Our target is a putative pre-16S rRNA nuclease from a Chloroflexota bacterium. The site we are looking at is an exposed strand, the partly hydrophobic loop leading into it, and the helices alongside.

Here is the target: MEDGRVLGIDPGERRVGLAVSDALRLIASPLQVLPRGRDLGPTLEAIARIAREERAVQIVVGYPINADGSIGPQARRSEEFARRLGAVLALPMQLWDERLSSAGAEEALRANGRDLRRARQRGELDAYAAAVMLQDYLDAARLARTRAANLAALESRTRDDAVRLGQHDLSGSGA

And here is the starting design, a 65-residue minibinder: MRFRSSGWILDVELNGEVYEYNVYDPAHLERIISQYSQLFEEMIEEADEEELSSLSLRFELRRAQ

Modelled complex:
């Protein structure tokens, strides 16, 4: 069941937030915040080093599409960031639609009683945002695997029951 | 700049393997425990009689060194 660690990246305008998963891809945790200057080169090289240090086997980059589904400036910056990173780092890479996590780090901090002012002062907010995004990705991927596994097991169990016992209860199709 | 933790570590032992997490806040801790508990419930549901005897899940919360 161990799929390997995933590095999540939230490429903000001024800073880049990083998060990392465990090897089982159950938990996303905030990791680090990097500066984003005009020249992305140093930032991309730092990410490549961090990915190696964390033993990441996959990259997920936040894709902040507008609520109405249109591609705005932030989403386009993420597309370019991912393209540039892909030229430097040979790992599987995916853009992840952030509309599911747009309630974001600020809401997660507030809900848990964390001090937003302190988090902003410490520069931690961007790392929290990356962790929220990555956690949503991990949850969605796990849910998709669980649904596929449950469907396969139900189909096998229904078929086995029908053959083994001669029962006519075939209502176990699709749940 | 590296993100700071709470100073607590959660050790999760699942079937003899230990996974270590720096705990960042109470919600983070709750999430870890919930996810491993759900995973373990799924393992129990899928296990035959022989496999059940080898399943284990343990949590230990400790101060970071």
């Amino acid at each position: 069941m161990e799929d390997g660690r995933v590095l999540g990246i939230d490429p903000g305008e001024r800073r880049v937030g990083l998060a990392v998963s465990d090897a089982l891809r159950l938990i996303a945790s905030p990791l680090q915040v990097l500066p984003r200057g005009r020249d992305l080169g140093p930032t991309l090289e730092a990410i490549a080093r961090i990915a190696r240090e964390e033993r990441a086997v996959q990259i997920v980059v936040g894709y902040p599409i507008n609520a109405d589904g249109s591609i705005g400036p932030q989403a386009r910056r993420s597309e370019e960031f991912a393209r540039r990173l892909g030229a430097v780092l040979a790992l599987p890479m995916q853009l992840w639609d952030e509309r599911l996590s747009s309630a974001g780090a600020e809401e997660a901090l507030r809900a848990n009683g964390r001090d937003l002012r302190r988090a902003r002062q410490r520069g931690e907010l961007d790392a929290y945002a990356a962790a929220v995004m990555l956690q949503d990705y991990l949850d969605a991927a796990r849910l998709a695997r669980t649904r596929a596994a449950n469907l396969a097991a139900l189909e096998s169990r229904t078929r086995d029951d029908a053959v083994r016992l001669g029962q006519h209860d075939l209502s176990g199709s699709g749940a | 700049m590296r993100f700071r933790s709470s100073g607590w570590i959660l050790d999760v032992e699942l079937n003899g393997e230990v996974y270590e997490y720096n705990v960042y806040d109470p919600a983070h801790l709750e999430r870890i425990i919930s996810q491993y508990s759900q995973l373990f419930e799924e393992m129990i549901e899928e296990a035959d009689e022989e496999e059940l005897s080898s399943l284990s899940l343990r949590f230990e919360l400790r101060r970071a060194q």

All the structures and binding outcomes that follow are computational estimates, and none has been measured.

At the start, the binder's M1 and F3 make backbone hydrogen bonds to the target strand at V33 and L31. Binder Y24 and H28 lie further along that strand, while Y19, Y21, I32 and Y36 gather around the target loop from D22 to I27. Each candidate is built on the best design so far, which we will call the parent sequence.

We begin with Y24→D + D25→I versus the parent sequence: a predicted tie. In this binder loop, the tyrosine rests against target S29 and P30, whereas aspartate only grazes target N112. The new isoleucine meets target A111 and N112, so one change may offset the other. Neither is kept.

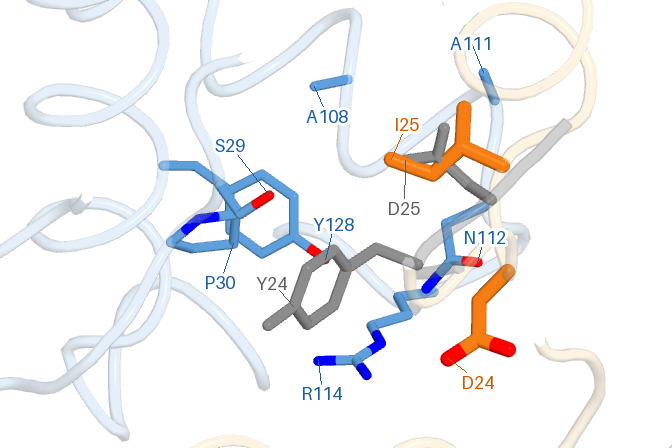
Y24→D + D25→I near target S29, P30, A111 and N112, with old side chains gray, new ones orange and target residues blue. Only one of the repeated predictions is pictured each time, with dashes for its possible hydrogen bonds; the text goes by what most predictions agree on, which may be fewer bonds.

The candidate F3→R + Y24→K + A27→M gives a loss in predicted affinity. In the parent sequence, F3 nestles among target P30, E124, A127 and Y128, Y24 covers the strand, and A27 just reaches target N112. The candidate cannot be placed reliably, so we can only infer that swapping two packed rings for positive charges suits this surface poorly.

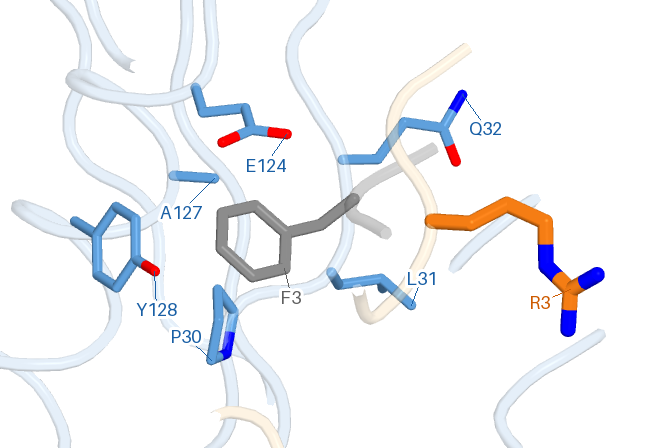
F3→R laid onto the earlier pose, among target P30, L31, E124, A127 and Y128.

For Y21→T + R31→N, the direction of predicted binding is downward. Y21, on the binder's second strand, hydrogen-bonds to target D22 and leans on target I27, and R31, on its first helix, pairs with target D139. Shorter side chains may fall short of these partners, though there is no dependable pose to confirm it.

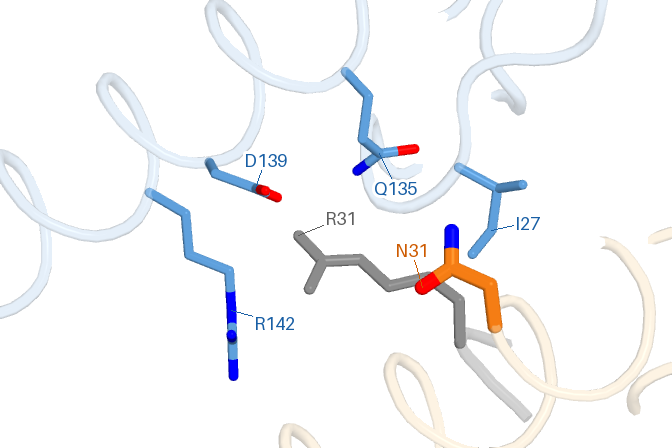
R31→N beside target I27, Q135, D139 and R142.

Relative to the parent sequence, D25→S + H28→F is predicted to bind far better. On the first helix, histidine's hydrogen bond to target S29 gives way to a phenyl ring lying against target I27 and S29. Serine hydrogen-bonds to target N112 and D115, where aspartate merely brushed target Y128. Both the nonpolar cover and the new polar contacts could contribute, and the pair goes forward in the parent sequence.

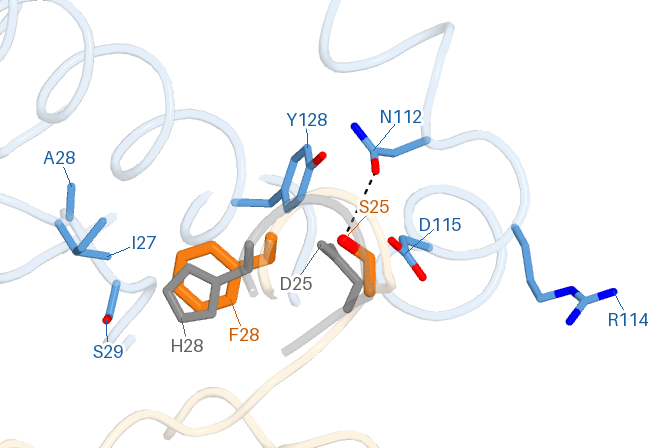
D25→S + H28→F with target I27, S29, N112 and D115.

We try F3→E + Y24→N, and modelled binding drops sharply. Glutamate finds no stable contact where F3 filled the pocket by target P30 and A127, and asparagine gives up the tyrosine's packing on target P30 and Y128. The binder shifts, and its M1 loses the backbone bond to target V33. Plausibly, the pocket rejects a charge, especially a negative one beside target E124.

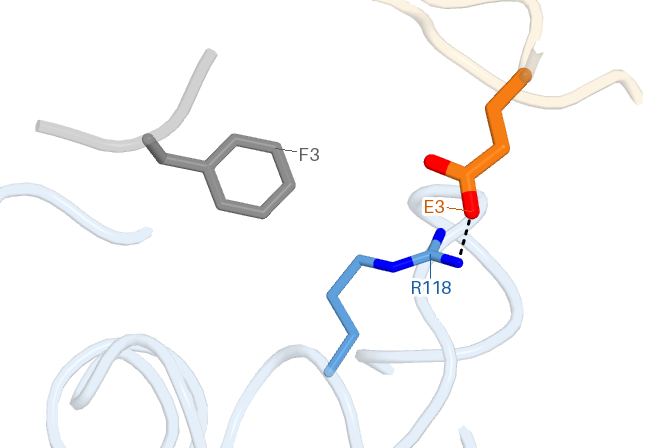
F3→E with the old binder laid onto the new pose, showing target R118.

After F28→N + Q35→Y, the binder is expected to show a large loss in affinity. Asparagine still touches target I27 but no longer target S29, and further along the helix, position 35 moves from target I27 to L26. Thinner cover around I27 is a reasonable explanation.

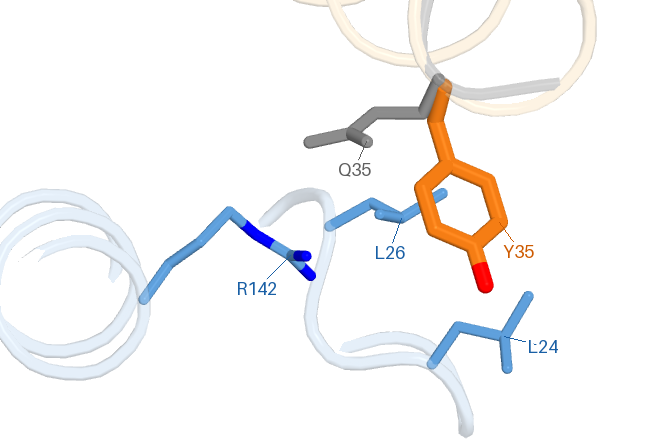
Q35→Y with the old binder laid onto the new pose, near target L24, L26 and R142.

Now Y21→F + Y24→F versus the parent sequence: the predicted advantage goes to the candidate. Both rings keep their packing, F21 on target D22 and I27, and F24 on target P30 and Y128. Position 21 loses its hydrogen bond to target D22, but binder Y36 picks one up. The rings appear to matter more than their hydroxyls, and we keep both substitutions.

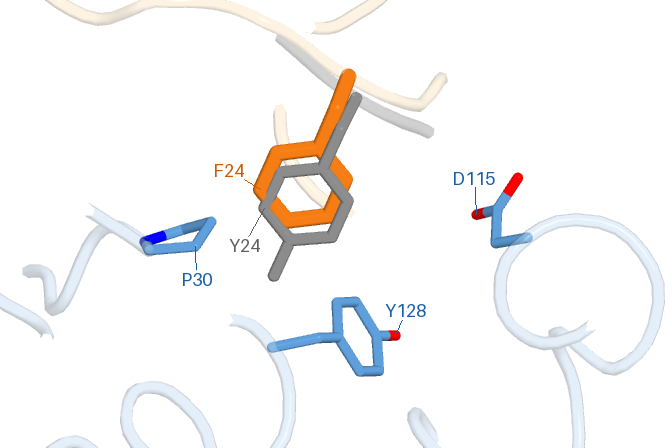
Y24→F beside target P30, D115 and Y128.

The candidate F3→I + I32→V + Q35→K gives a gain in predicted affinity. Isoleucine preserves the pocket contacts and the backbone bond to target L31, and adds target Y128. Valine stays on target I27. Lysine lies along target L26 and I27 as glutamine did, and its charged tip takes over the salt bridge to target D139 from binder R31. Binder R2 also gains a hydrogen bond to target Q32. We cannot divide the credit, and all three substitutions join the parent sequence.

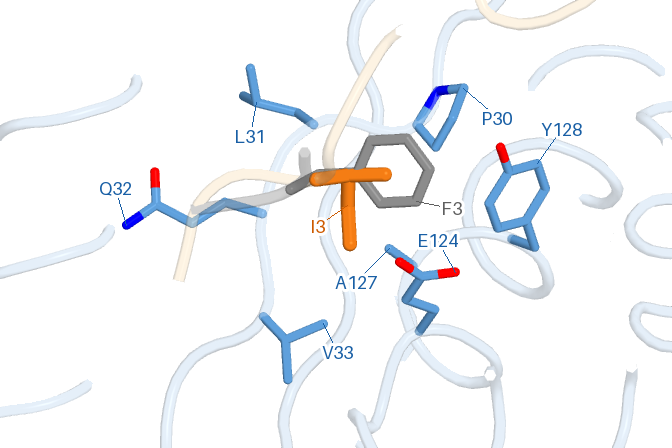
F3→I among target P30, L31, E124, A127 and Y128.

For R4→K + F21→W + E45→A, predicted binding heads steeply downward. Position 4 loses its backbone hydrogen bond to target R114, while position 45 stays off the interface. Tryptophan meets target D22 and I27 as phenylalanine did, but binder Y36 loses its hold on target D22 and L24. The larger ring may be crowding its neighbor.

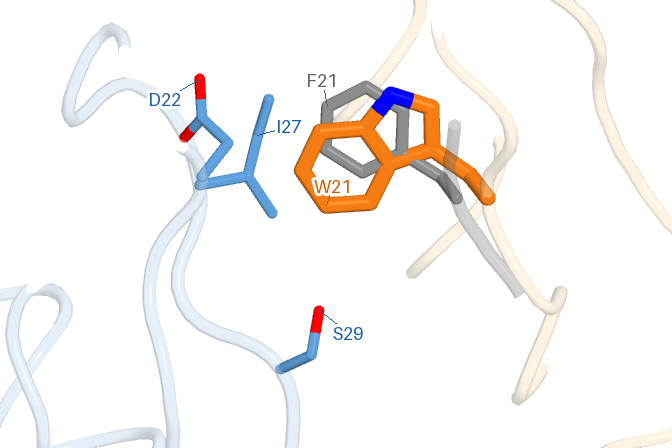
F21→W beside target D22, I27 and S29.

Relative to the parent sequence, F24→L + K35→L is predicted to bind far worse. The leucine at 24 keeps target P30 but lets go of target S29. The one at 35 keeps target I27 but loses target L26 and the salt bridge to D139. Being hydrophobic is apparently not enough, and reach and charge may count too.

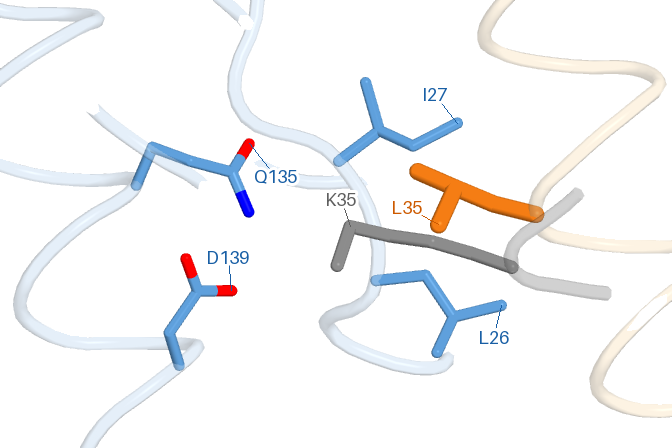
K35→L with target L26, I27, Q135 and D139.

We try F24→Y + S25→I + F28→T, and computed binding falls. Tyrosine keeps target P30 and exchanges target S29 for Y128. Isoleucine trades serine's hydrogen bond to target N112 for broader packing that takes in target D115 and L116. Threonine makes no lasting contact, so the missing ring over target I27 and S29 is a likely contributor.

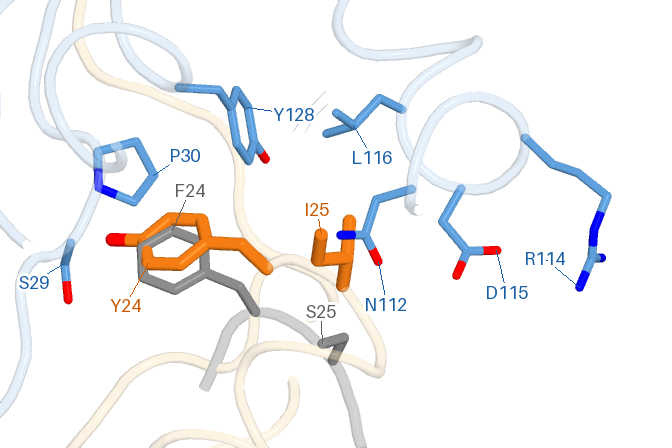
F24→Y + S25→I near target P30, N112, D115, L116 and Y128.

After R4→W + F21→V, the binder is expected to lose a great deal of affinity. Position 4 comes away from target R114, and valine reaches target I27 but not D22. The pose moves, and the binder's M1 and R2 lose their hydrogen bonds to the target strand. Either substitution could be behind that movement.

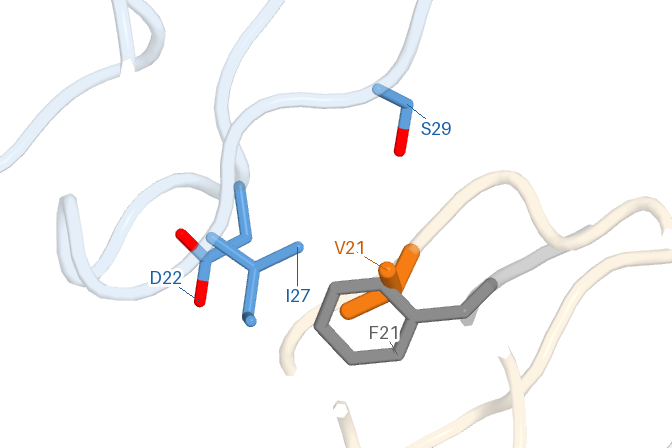
F21→V beside target D22, I27 and S29.

Take I3→T + F21→L + E45→L versus the parent sequence: the predicted advantage stays with the parent. Of isoleucine's pocket contacts, threonine retains only target E124, and the backbone bond to target L31 goes too. The leucine at 21 loses target D22, and position 45 still has no partner. Threonine is probably too small and polar for the pocket, though the lost ring may share the blame.

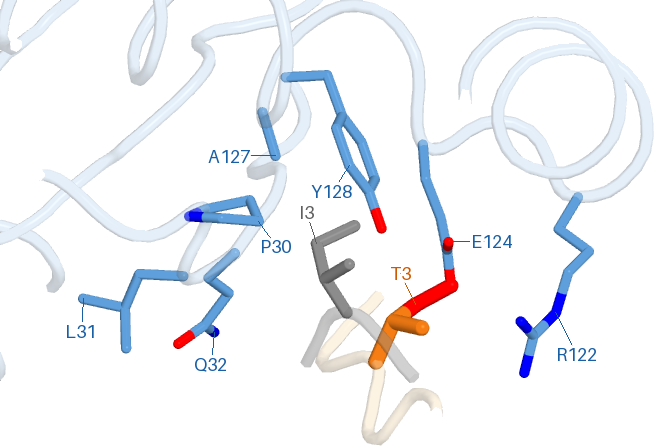
I3→T among target P30, L31, E124, A127 and Y128.

The candidate Y19→W + F28→Q gives a large loss in predicted affinity. On the second strand, tyrosine spans target A23 and L24, but tryptophan meets only A23. Glutamine skims target S29 and leaves target I27. Once again a polar residue at 28 accompanies a loss, which suggests that this patch prefers a nonpolar face.

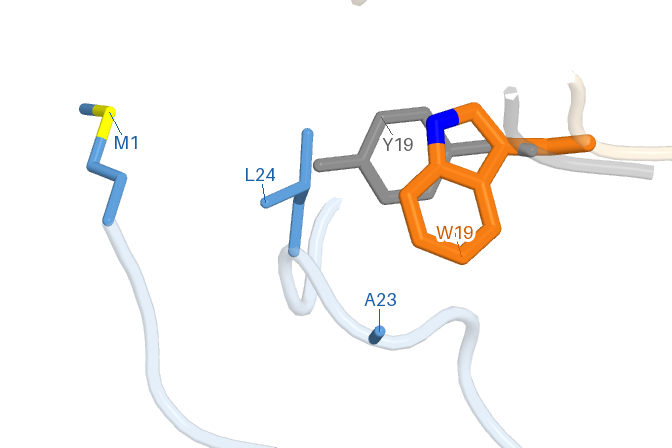
Y19→W near target M1, A23 and L24.

For R4→S + L39→F, predicted binding moves in neither direction. Serine hydrogen-bonds to target R122 in place of the backbone bond to target R114. On the first helix, phenylalanine extends leucine's contact with target L26 to target L24 and R142. The added contacts bring no clear net benefit, and the parent sequence stands.

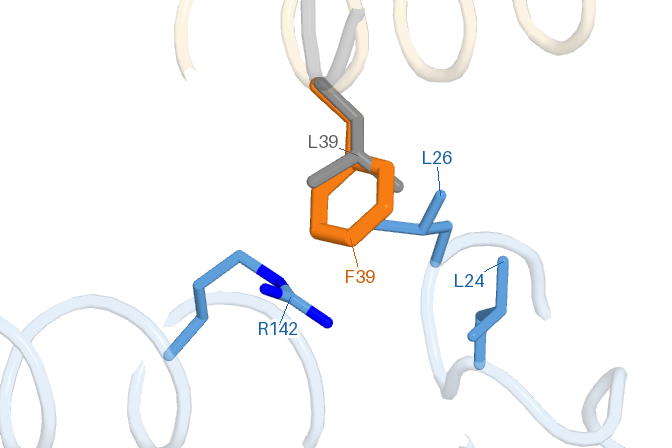
L39→F beside target L24, L26 and R142.

Relative to the parent sequence, L14→F + F21→N + L39→M is predicted to bind much worse. On the first strand, F14 settles against target L24, which leucine hardly reached, and methionine keeps the contact with target L26. Asparagine, however, loses both target D22 and I27, making the removal of F21 the likeliest cause.

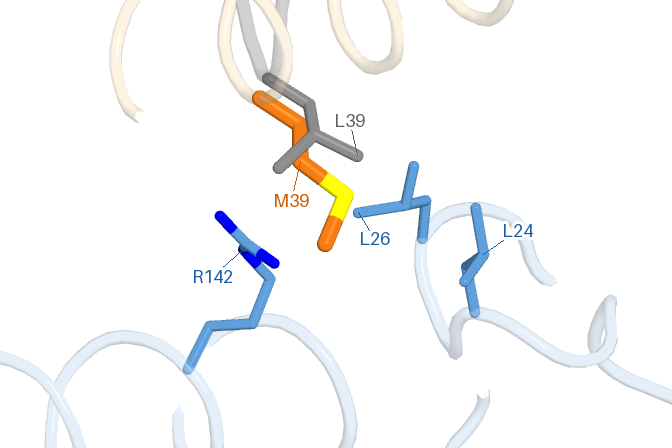
L39→M beside target L24, L26 and R142.

We try R4→E + E42→I, and modelled binding holds about steady. The glutamate at 4 gives up the backbone bond to target R114 and forms a salt bridge with target R122, but it also sits near target E124, so attraction and repulsion may cancel. Position 42 has no stable contact either way. Neither substitution is kept.

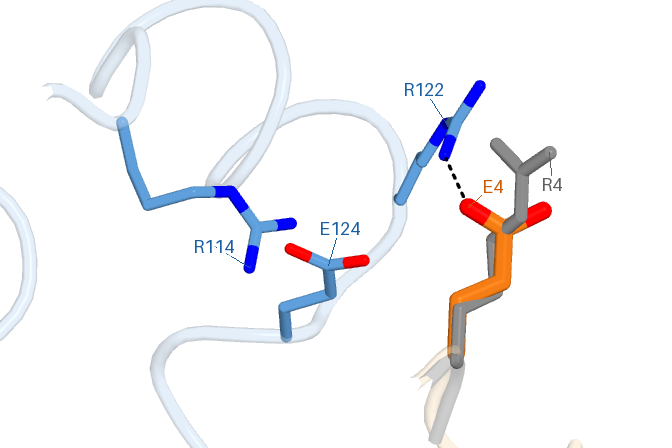
R4→E with target R114, R122 and E124.

The best design overall therefore carries F3→I + Y21→F + Y24→F + D25→S + H28→F + I32→V + Q35→K. It is predicted to bind far better than the start, with a confidently modelled interface.

Here is its sequence: MRIRSSGWILDVELNGEVYEFNVFSPAFLERVISKYSQLFEEMIEEADEEELSSLSLRFELRRAQ

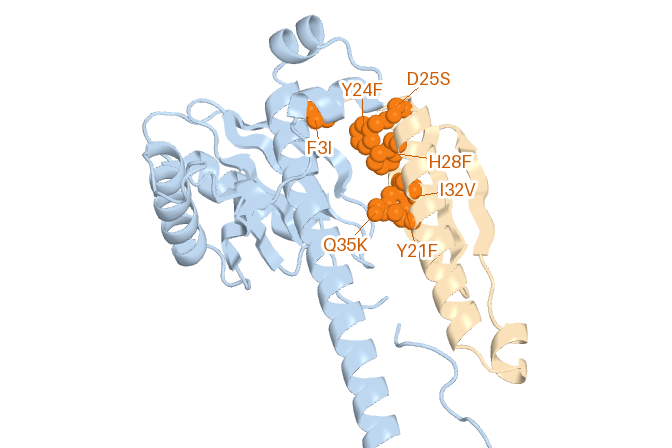
The whole final complex, with the target pale blue, the binder pale orange and side chains that differ from the start as orange spheres.

So what does this target want? The substitutions came in groups, so each preference is an inference. The predictions favor a binder whose N-terminus pairs its backbone with target L31 and V33 and places a hydrophobic residue at 3, isoleucine or phenylalanine, between target P30, A127 and Y128. They favor surrounding target I27 with phenylalanines at 21 and 28, an aliphatic residue at 32, and a lysine at 35 that also reaches target D139. In support, binder Y19, Y36 and L39 cover the target loop, F24 rests on target P30, and S25 hydrogen-bonds to target N112.

The predictions leave some freedom at binder positions 4 and 39, and losing the ring at 24 is tolerated once, alongside new packing next door. What they disfavor is a charged or small polar residue at 3, a non-aromatic residue or an oversized ring at 21, a polar replacement for F28, and trading the lysine at 35 for a purely hydrophobic side chain.